# Tuning a nanobody against a winged helix regulator

The target is a winged helix-turn-helix transcriptional regulator from Alphaproteobacteria, possibly just one domain of the full protein.

Target sequence: MLDPTLAALSDPNRRAILARLAEGEATVAEIAAPLPISQPAVSHHLKVLEEAGLILRRVDGQRRPCRIAPDALAPLEAWITRLRSAMEHNYQHLDAILAEAPEGD

The binder is a 126-residue nanobody, numbered sequentially rather than by an antibody scheme.

Starting sequence: QVQLVESGGGLVQAGGSLRLSCAASGNISKEKVYGWYRQTPGSQRELVATIGYDAGDEAGNTNYVDSVKGRFTISGDNAKNTVYLQMSSLKPEDTAVYYCNLDQFDPYTDSEYEYWGQGTQVTVSS

The site on the target includes a helical patch at Val28 to Glu30, a helix face from Gln39 to Glu51, Arg57 on a strand, and a loop carrying Gln62, Arg63 and Arg64. Every structure and binding outcome here comes from computation, not experiment.

Each step mutates the reference, meaning the best design so far, and is compared with it. Mutations are always in the binder.

## 1. What does Y113W+E114D do?

In the binder's CDR3, Tyr113 lies against target Gln62, and Glu114 forms a salt bridge with target Arg64.

Prediction: The variant is far less likely to bind, by the model, and is dropped. With no reliable pose, there are no new contacts to read. A shorter acid or a bulkier ring could be responsible.

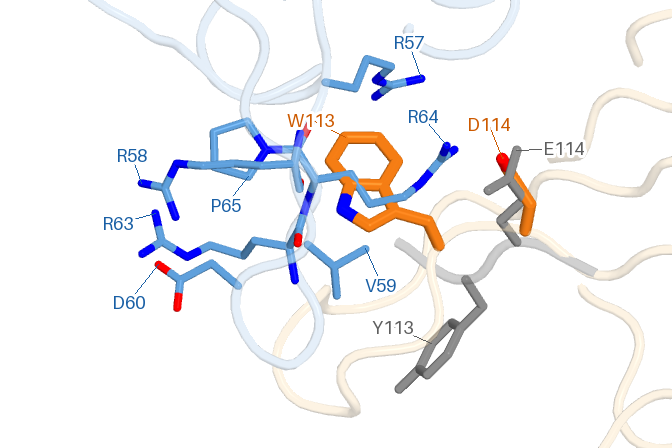
Y113W+E114D laid onto the reference pose near target Arg57, Arg63 and Arg64, with old side chains gray, new ones orange and target residues blue. These views use one predicted model apiece and draw its polar contacts as dashes; the text counts only contacts that most of the models share.

## 2. How does G52R fare?

Binder Gly52, in CDR2, has no consistent contact with the target.

Prediction: The odds of binding are about the same, so the reference stays. The arginine reaches target Pro40 and Ala41, but finds no charged partner, which may be why the added contact brings little.

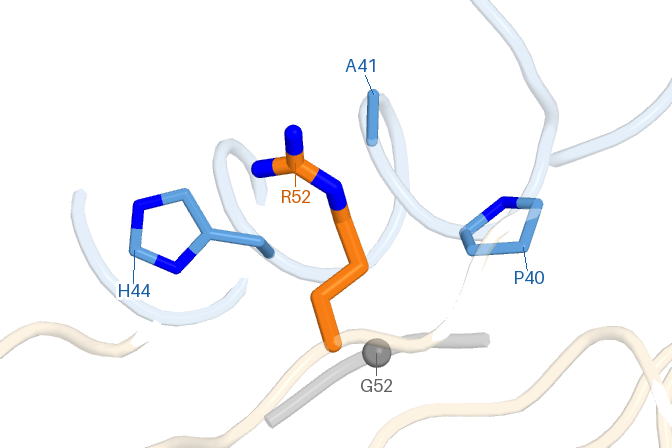
G52R with target Pro40, Ala41 and His44.

## 3. What happens with D103G?

Binder Asp103, in CDR3, hydrogen-bonds to target Ser43 and forms salt bridges with Lys47 and Arg64.

Prediction: Binding becomes far less likely, and the model finds no dependable pose. Glycine removes a carboxylate serving three partners and may also loosen the loop. As a lone mutation, this is good evidence that Asp103 matters.

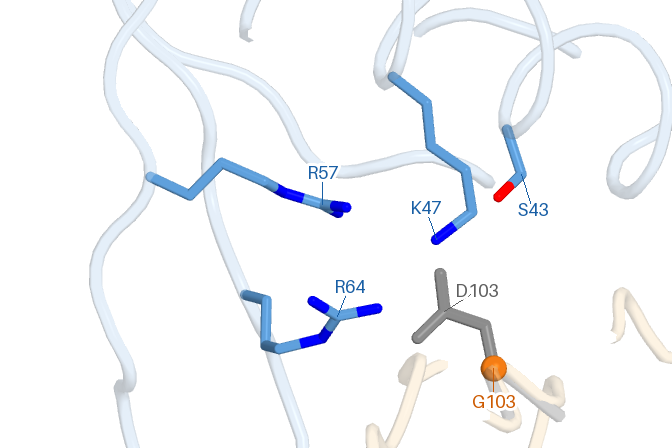
D103G laid onto the reference pose near target Ser43, Lys47, Arg57 and Arg64.

## 4. What about Y108D+S111Y?

Both sit in CDR3. Tyr108 has no steady target contact, and Ser111 only grazes target Gln62.

Prediction: This pair is more likely to bind and becomes the reference. Asp108 still makes no steady contact, while Tyr111 rests against target Gln62 and Arg63. A broad ring plausibly suits those long side chains, though this step cannot divide the credit.

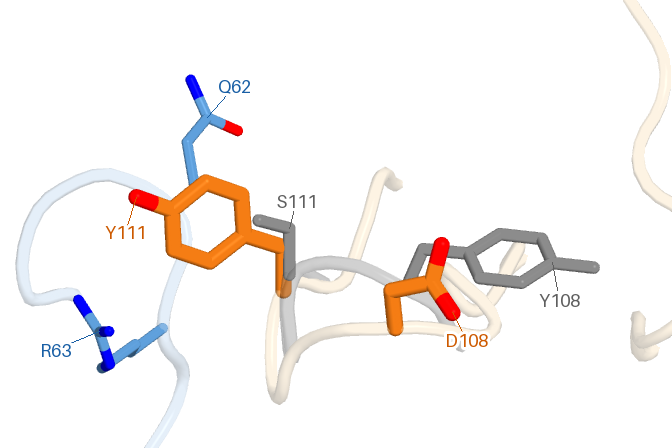
Y108D+S111Y with target Gln62 and Arg63.

## 5. How does K32V+Y111T compare?

Binder Lys32, in CDR1, brushes target Pro40. Tyr111 covers target Gln62 and Arg63.

Prediction: The model rates it far less likely to bind. Val32 remains marginal, Thr111 reaches only Gln62, and binder Asp110 loses contact with target Thr27. Threonine seems too small to span the loop, although K32V may contribute.

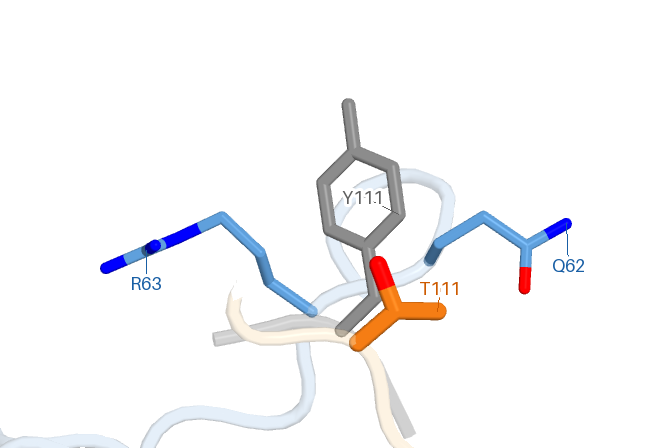
Y111T with target Gln62 and Arg63.

## 6. What comes of N101T+Y111F?

Binder Asn101, in CDR3, hydrogen-bonds to target Lys47, and Tyr111 sits on the target's Gln62 and Arg63.

Prediction: Binding is less likely. Phe111 keeps both contacts, but Thr101 no longer holds Lys47. The missing hydrogen bond is the visible suspect, though losing the tyrosine hydroxyl could also cost something.

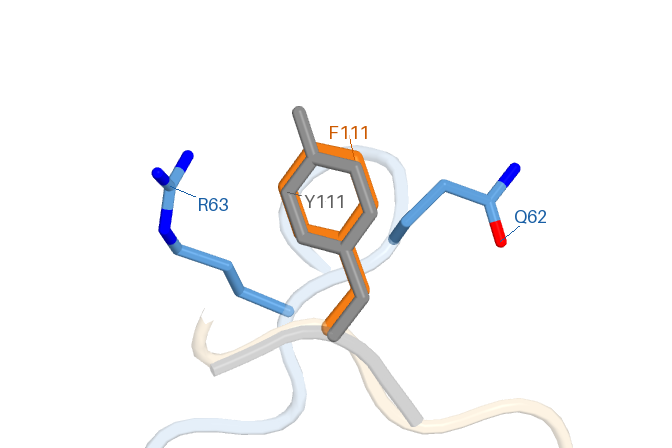
Y111F with target Gln62 and Arg63.

## 7. And D110E+Y111F?

Next to Tyr111, binder Asp110 touches target Thr27 and forms a salt bridge with Arg63, while lying near the like-charged Glu30.

Prediction: The chance of binding falls sharply. Glu110 keeps the salt bridge and stays near Glu30, but now leans on Ala29 instead of Thr27 and Arg63. Phe111 touches only Gln62. Since phenylalanine reached Arg63 in step 6, the longer acid may be disturbing this corner.

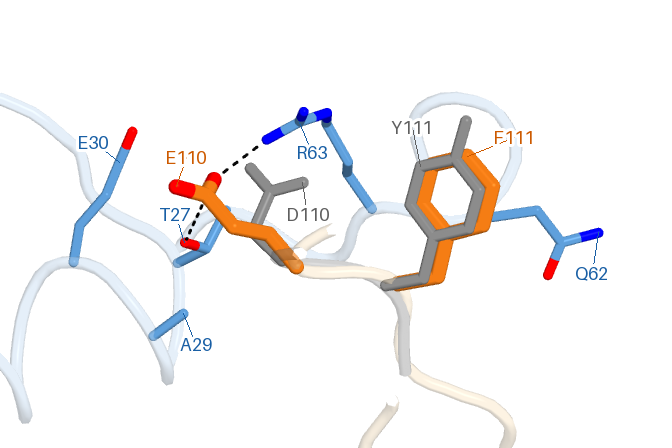
D110E+Y111F with target Thr27, Ala29, Glu30, Gln62 and Arg63.

## 8. What does F105Y+Y111S change?

Binder Phe105, in CDR3, nestles among target Val28, Gln39, Pro40 and Ser43. Tyr111 spans Gln62 and Arg63.

Prediction: This design is much less likely to bind. Tyr105 merely skims Gln39, and Ser111 hydrogen-bonds to Gln62 but misses Arg63. The niche around position 105 may not accommodate a hydroxyl, though both mutations give up packing.

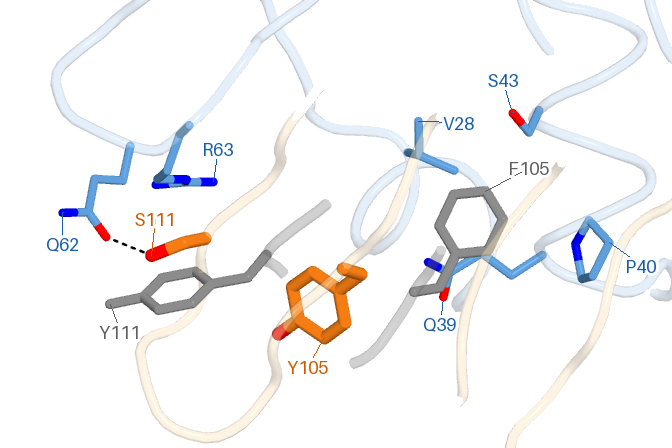
F105Y+Y111S with target Val28, Gln39, Pro40, Ser43, Gln62 and Arg63.

## 9. Where does Y111T+E114D land?

Binder Tyr111 contacts target Gln62 and Arg63, while Glu114 only lightly touches Arg64 in this reference.

Prediction: By the model, binding is far less likely. Asp114 makes a salt bridge with Arg64, but Thr111 and its neighbor Asp110 both stop packing against Arg63. The ion pair apparently cannot offset that loss.

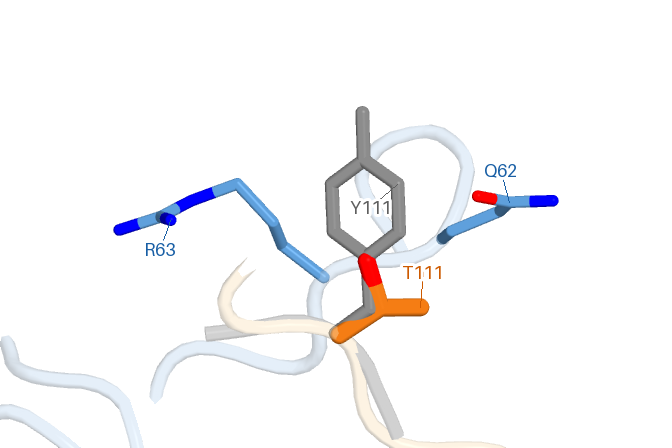
Y111T with target Gln62 and Arg63.

## 10. How does E31I+Y113W play out?

Binder Glu31, in CDR1, grazes target Gln39 and Pro40. Tyr113 lies on target Gln62.

Prediction: The variant is more likely to bind and takes over as the reference. Ile31 settles onto Pro40, a natural partner for a nonpolar side chain, and Trp113 keeps the Gln62 contact. Binder Phe105 gives up Gln39 and Pro40. Either mutation could drive the gain. Tryptophan is acceptable here, which casts some suspicion on E114D in step 1.

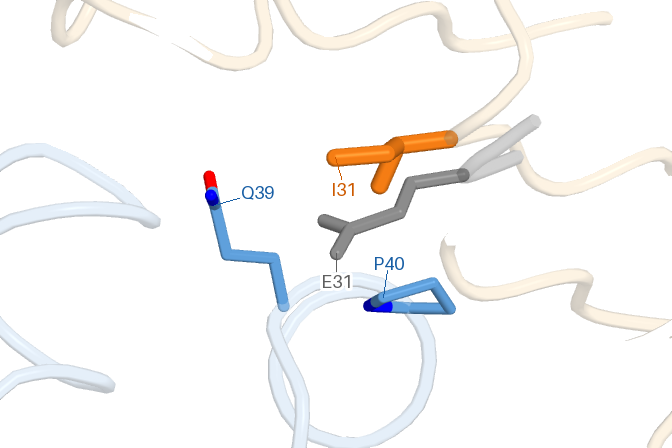
E31I with target Gln39 and Pro40.

## 11. What follows from Y53H+Y111W?

Binder Tyr53, in CDR2, is just within reach of target Pro40. Tyr111 rests on Gln62 and Arg63.

Prediction: Far less likely to bind, with no trustworthy pose. Tryptophan may be too large at 111, or Tyr53 may support the binder's own loop. There are no contacts to decide between them.

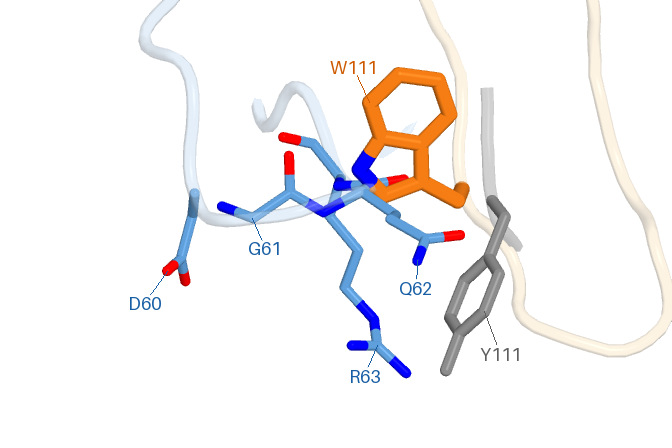
Y111W laid onto the reference pose near target Asp60 through Arg63.

## 12. What is the effect of Y53S+E114K?

Binder Tyr53 skims target Pro40, and Glu114 now forms a salt bridge with target Arg64.

Prediction: Modelled binding becomes much less likely. Ser53 stays peripheral, while Lys114 puts a positive charge near target Lys47. Binder Asp103 also loses its bridge to Arg64. Repulsion from this basic patch is a likely cause, though Y53S is not cleared.

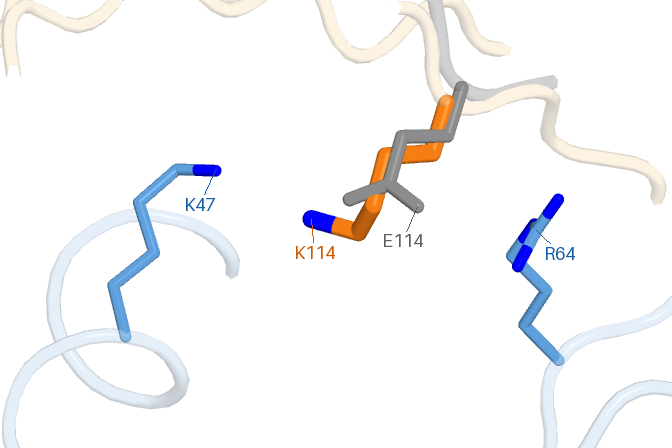
E114K with target Lys47 and Arg64.

## 13. What does Y111K do alone?

Only binder Tyr111 changes, the ring lying across target Gln62 and Arg63.

Prediction: The lysine version is less likely to bind. It touches only Gln62, and binder Glu112 loses its Val28 packing and Arg64 salt bridge. This isolates a preference for tyrosine over lysine, probably because a flexible, positive chain is a poor cover for Arg63.

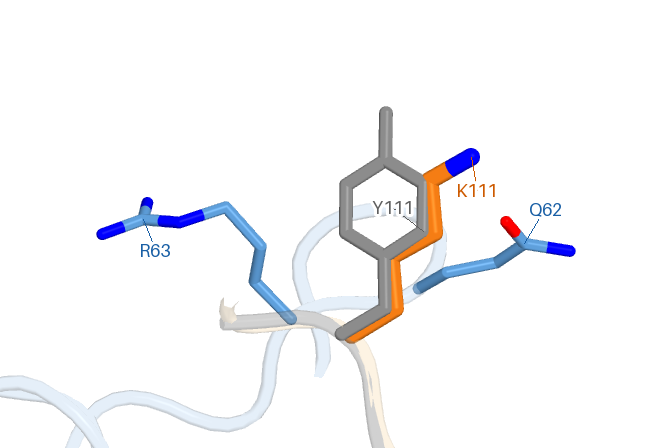
Y111K with target Gln62 and Arg63.

## 14. How does Y111S+W113Y turn out?

These mutations restore two starting residues. Binder Tyr111 and Trp113 both contact target Gln62, and Tyr111 also reaches Arg63.

Prediction: The likelihood of binding drops. Both new residues hydrogen-bond to Gln62, but Ser111 leaves Arg63 uncovered, and binder Asp103 loses its links to Ser43 and Arg64. The new hydrogen bonds seem a poor trade.

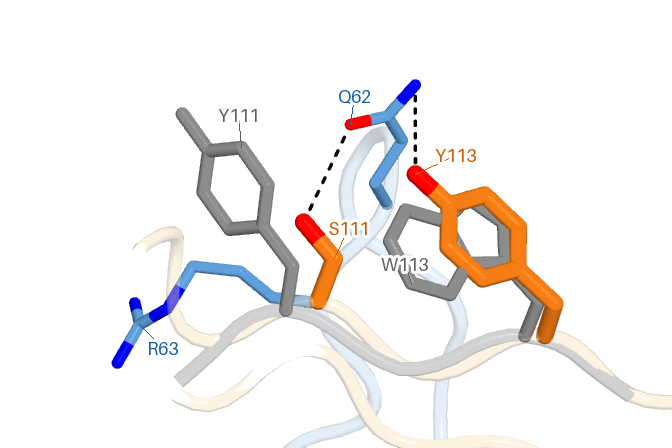
Y111S+W113Y with target Gln62 and Arg63.

## 15. What about F105T+Y111Q?

Binder Phe105 now sits against target Val28 and Ser43, and Tyr111 against Gln62 and Arg63.

Prediction: The model finds this far less likely to bind. Thr105 hydrogen-bonds to Gln39 but abandons Val28 and Ser43, while Gln111 keeps only Gln62. Despite new contacts elsewhere, polar side chains appear unable to replace the two rings.

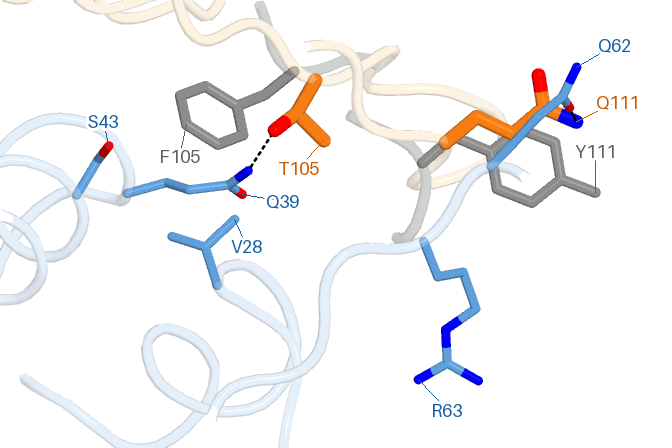
F105T+Y111Q with target Val28, Gln39, Ser43, Gln62 and Arg63.

## 16. What happens with G52D+D110Y?

Binder Gly52 grazes target Pro40. Asp110 touches target Thr27 and pairs with Arg63, close to Glu30.

Prediction: Binding is far less likely, and no convincing pose emerges. Tyrosine would remove the repulsion with Glu30, but also the salt bridge to Arg63. That loss, the added bulk or the new acid at 52 could each be responsible.

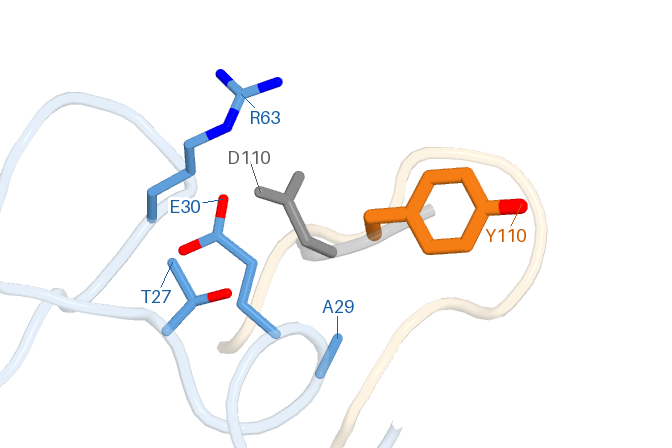
D110Y laid onto the reference pose near target Thr27, Ala29, Glu30 and Arg63.

## 17. How does V33N compare?

Binder Val33, in CDR1, rests against target Pro40.

Prediction: The mutant is more likely to bind and is the new reference. Asn33 keeps Pro40 and adds packing and a hydrogen bond with Ser43. Binder Thr50 also packs against His44, and Phe105 regains Gln39, while Tyr37 trades its hydrogen bond to Lys47 for packing. A compact amide likely suits a spot where proline borders a hydroxyl.

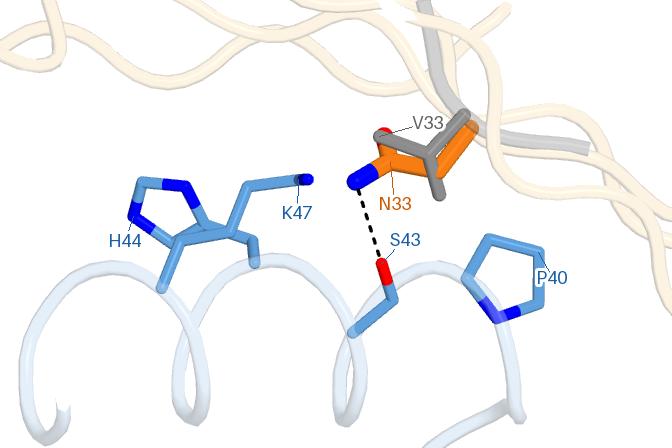
V33N with target Pro40, Ser43, His44 and Lys47.

## 18. What does I31M+Y111R bring?

Binder Ile31 sits on target Pro40, and Tyr111 on Gln62 and Arg63.

Prediction: By the model, it is less likely to bind. Met31 adds Gln39, and Arg111 hydrogen-bonds to Gln62 but misses Arg63. Binder Glu112 and Trp113 lose hydrogen bonds to the Val28 backbone and Gln62, respectively. The resemblance to Y111K points toward the arginine, without clearing methionine.

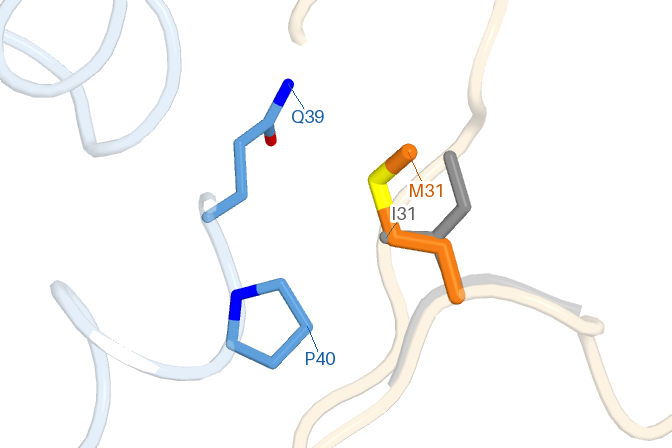
I31M with target Gln39 and Pro40.

## 19. How does Y53W fare?

Binder Tyr53 makes only glancing contact with target Pro40.

Prediction: Binding is about as likely as before, and the reference stands. Trp53 remains at the fringe, although binder Asp54 gains contact with Pro40. The larger ring seems to find little more to touch.

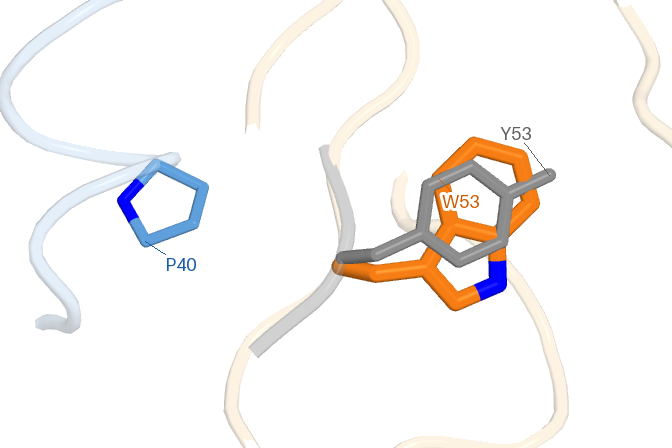
Y53W with target Pro40.

## What this target wants

The best design is the one from step 17, carrying E31I+V33N+Y108D+S111Y+Y113W. The model gives it a confident interface and rates it far more likely to bind than the start.

Final sequence: QVQLVESGGGLVQAGGSLRLSCAASGNISKIKNYGWYRQTPGSQRELVATIGYDAGDEAGNTNYVDSVKGRFTISGDNAKNTVYLQMSSLKPEDTAVYYCNLDQFDPDTDYEWEYWGQGTQVTVSS

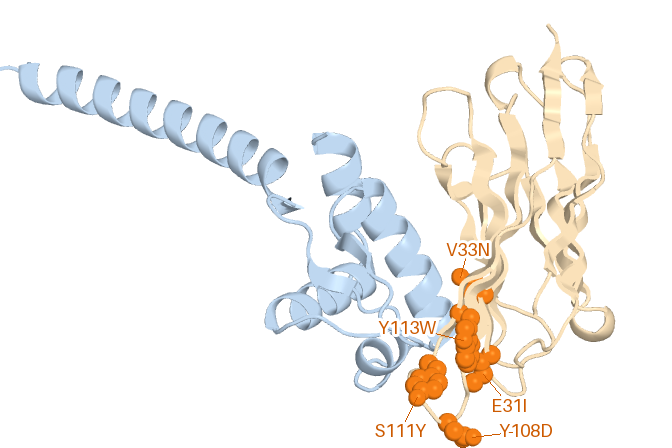
The final complex, target pale blue and binder pale orange, with side chains that differ from the start shown as orange spheres.

The predictions favor an acidic CDR3 facing the target's basic residues. Binder Asp103 links Ser43 and Lys47, Asp110 pairs with Arg63, Glu114 pairs with Arg64, and the never-mutated Glu112 ties together Val28, Arg57 and Gln62. Only Asp103 is tested alone.

They also favor rings of the right size: binder Phe105 against target Val28, Gln39 and Ser43, Tyr111 across Gln62 and Arg63, and Trp113 on Gln62. Along the target helix, the preferred binder has nonpolar Ile31 on Pro40, with small polar Asn33, Thr50 and Asn101 hydrogen-bonding to Ser43, His44 and Lys47, respectively.

The model disfavors removing Asp103 and, mostly on the evidence of paired mutations, small or positive residues at 111, a positive charge at 114, and replacing Phe105 or Asp110. Extra bulk from Arg52 or Trp53 brings no clear predicted gain.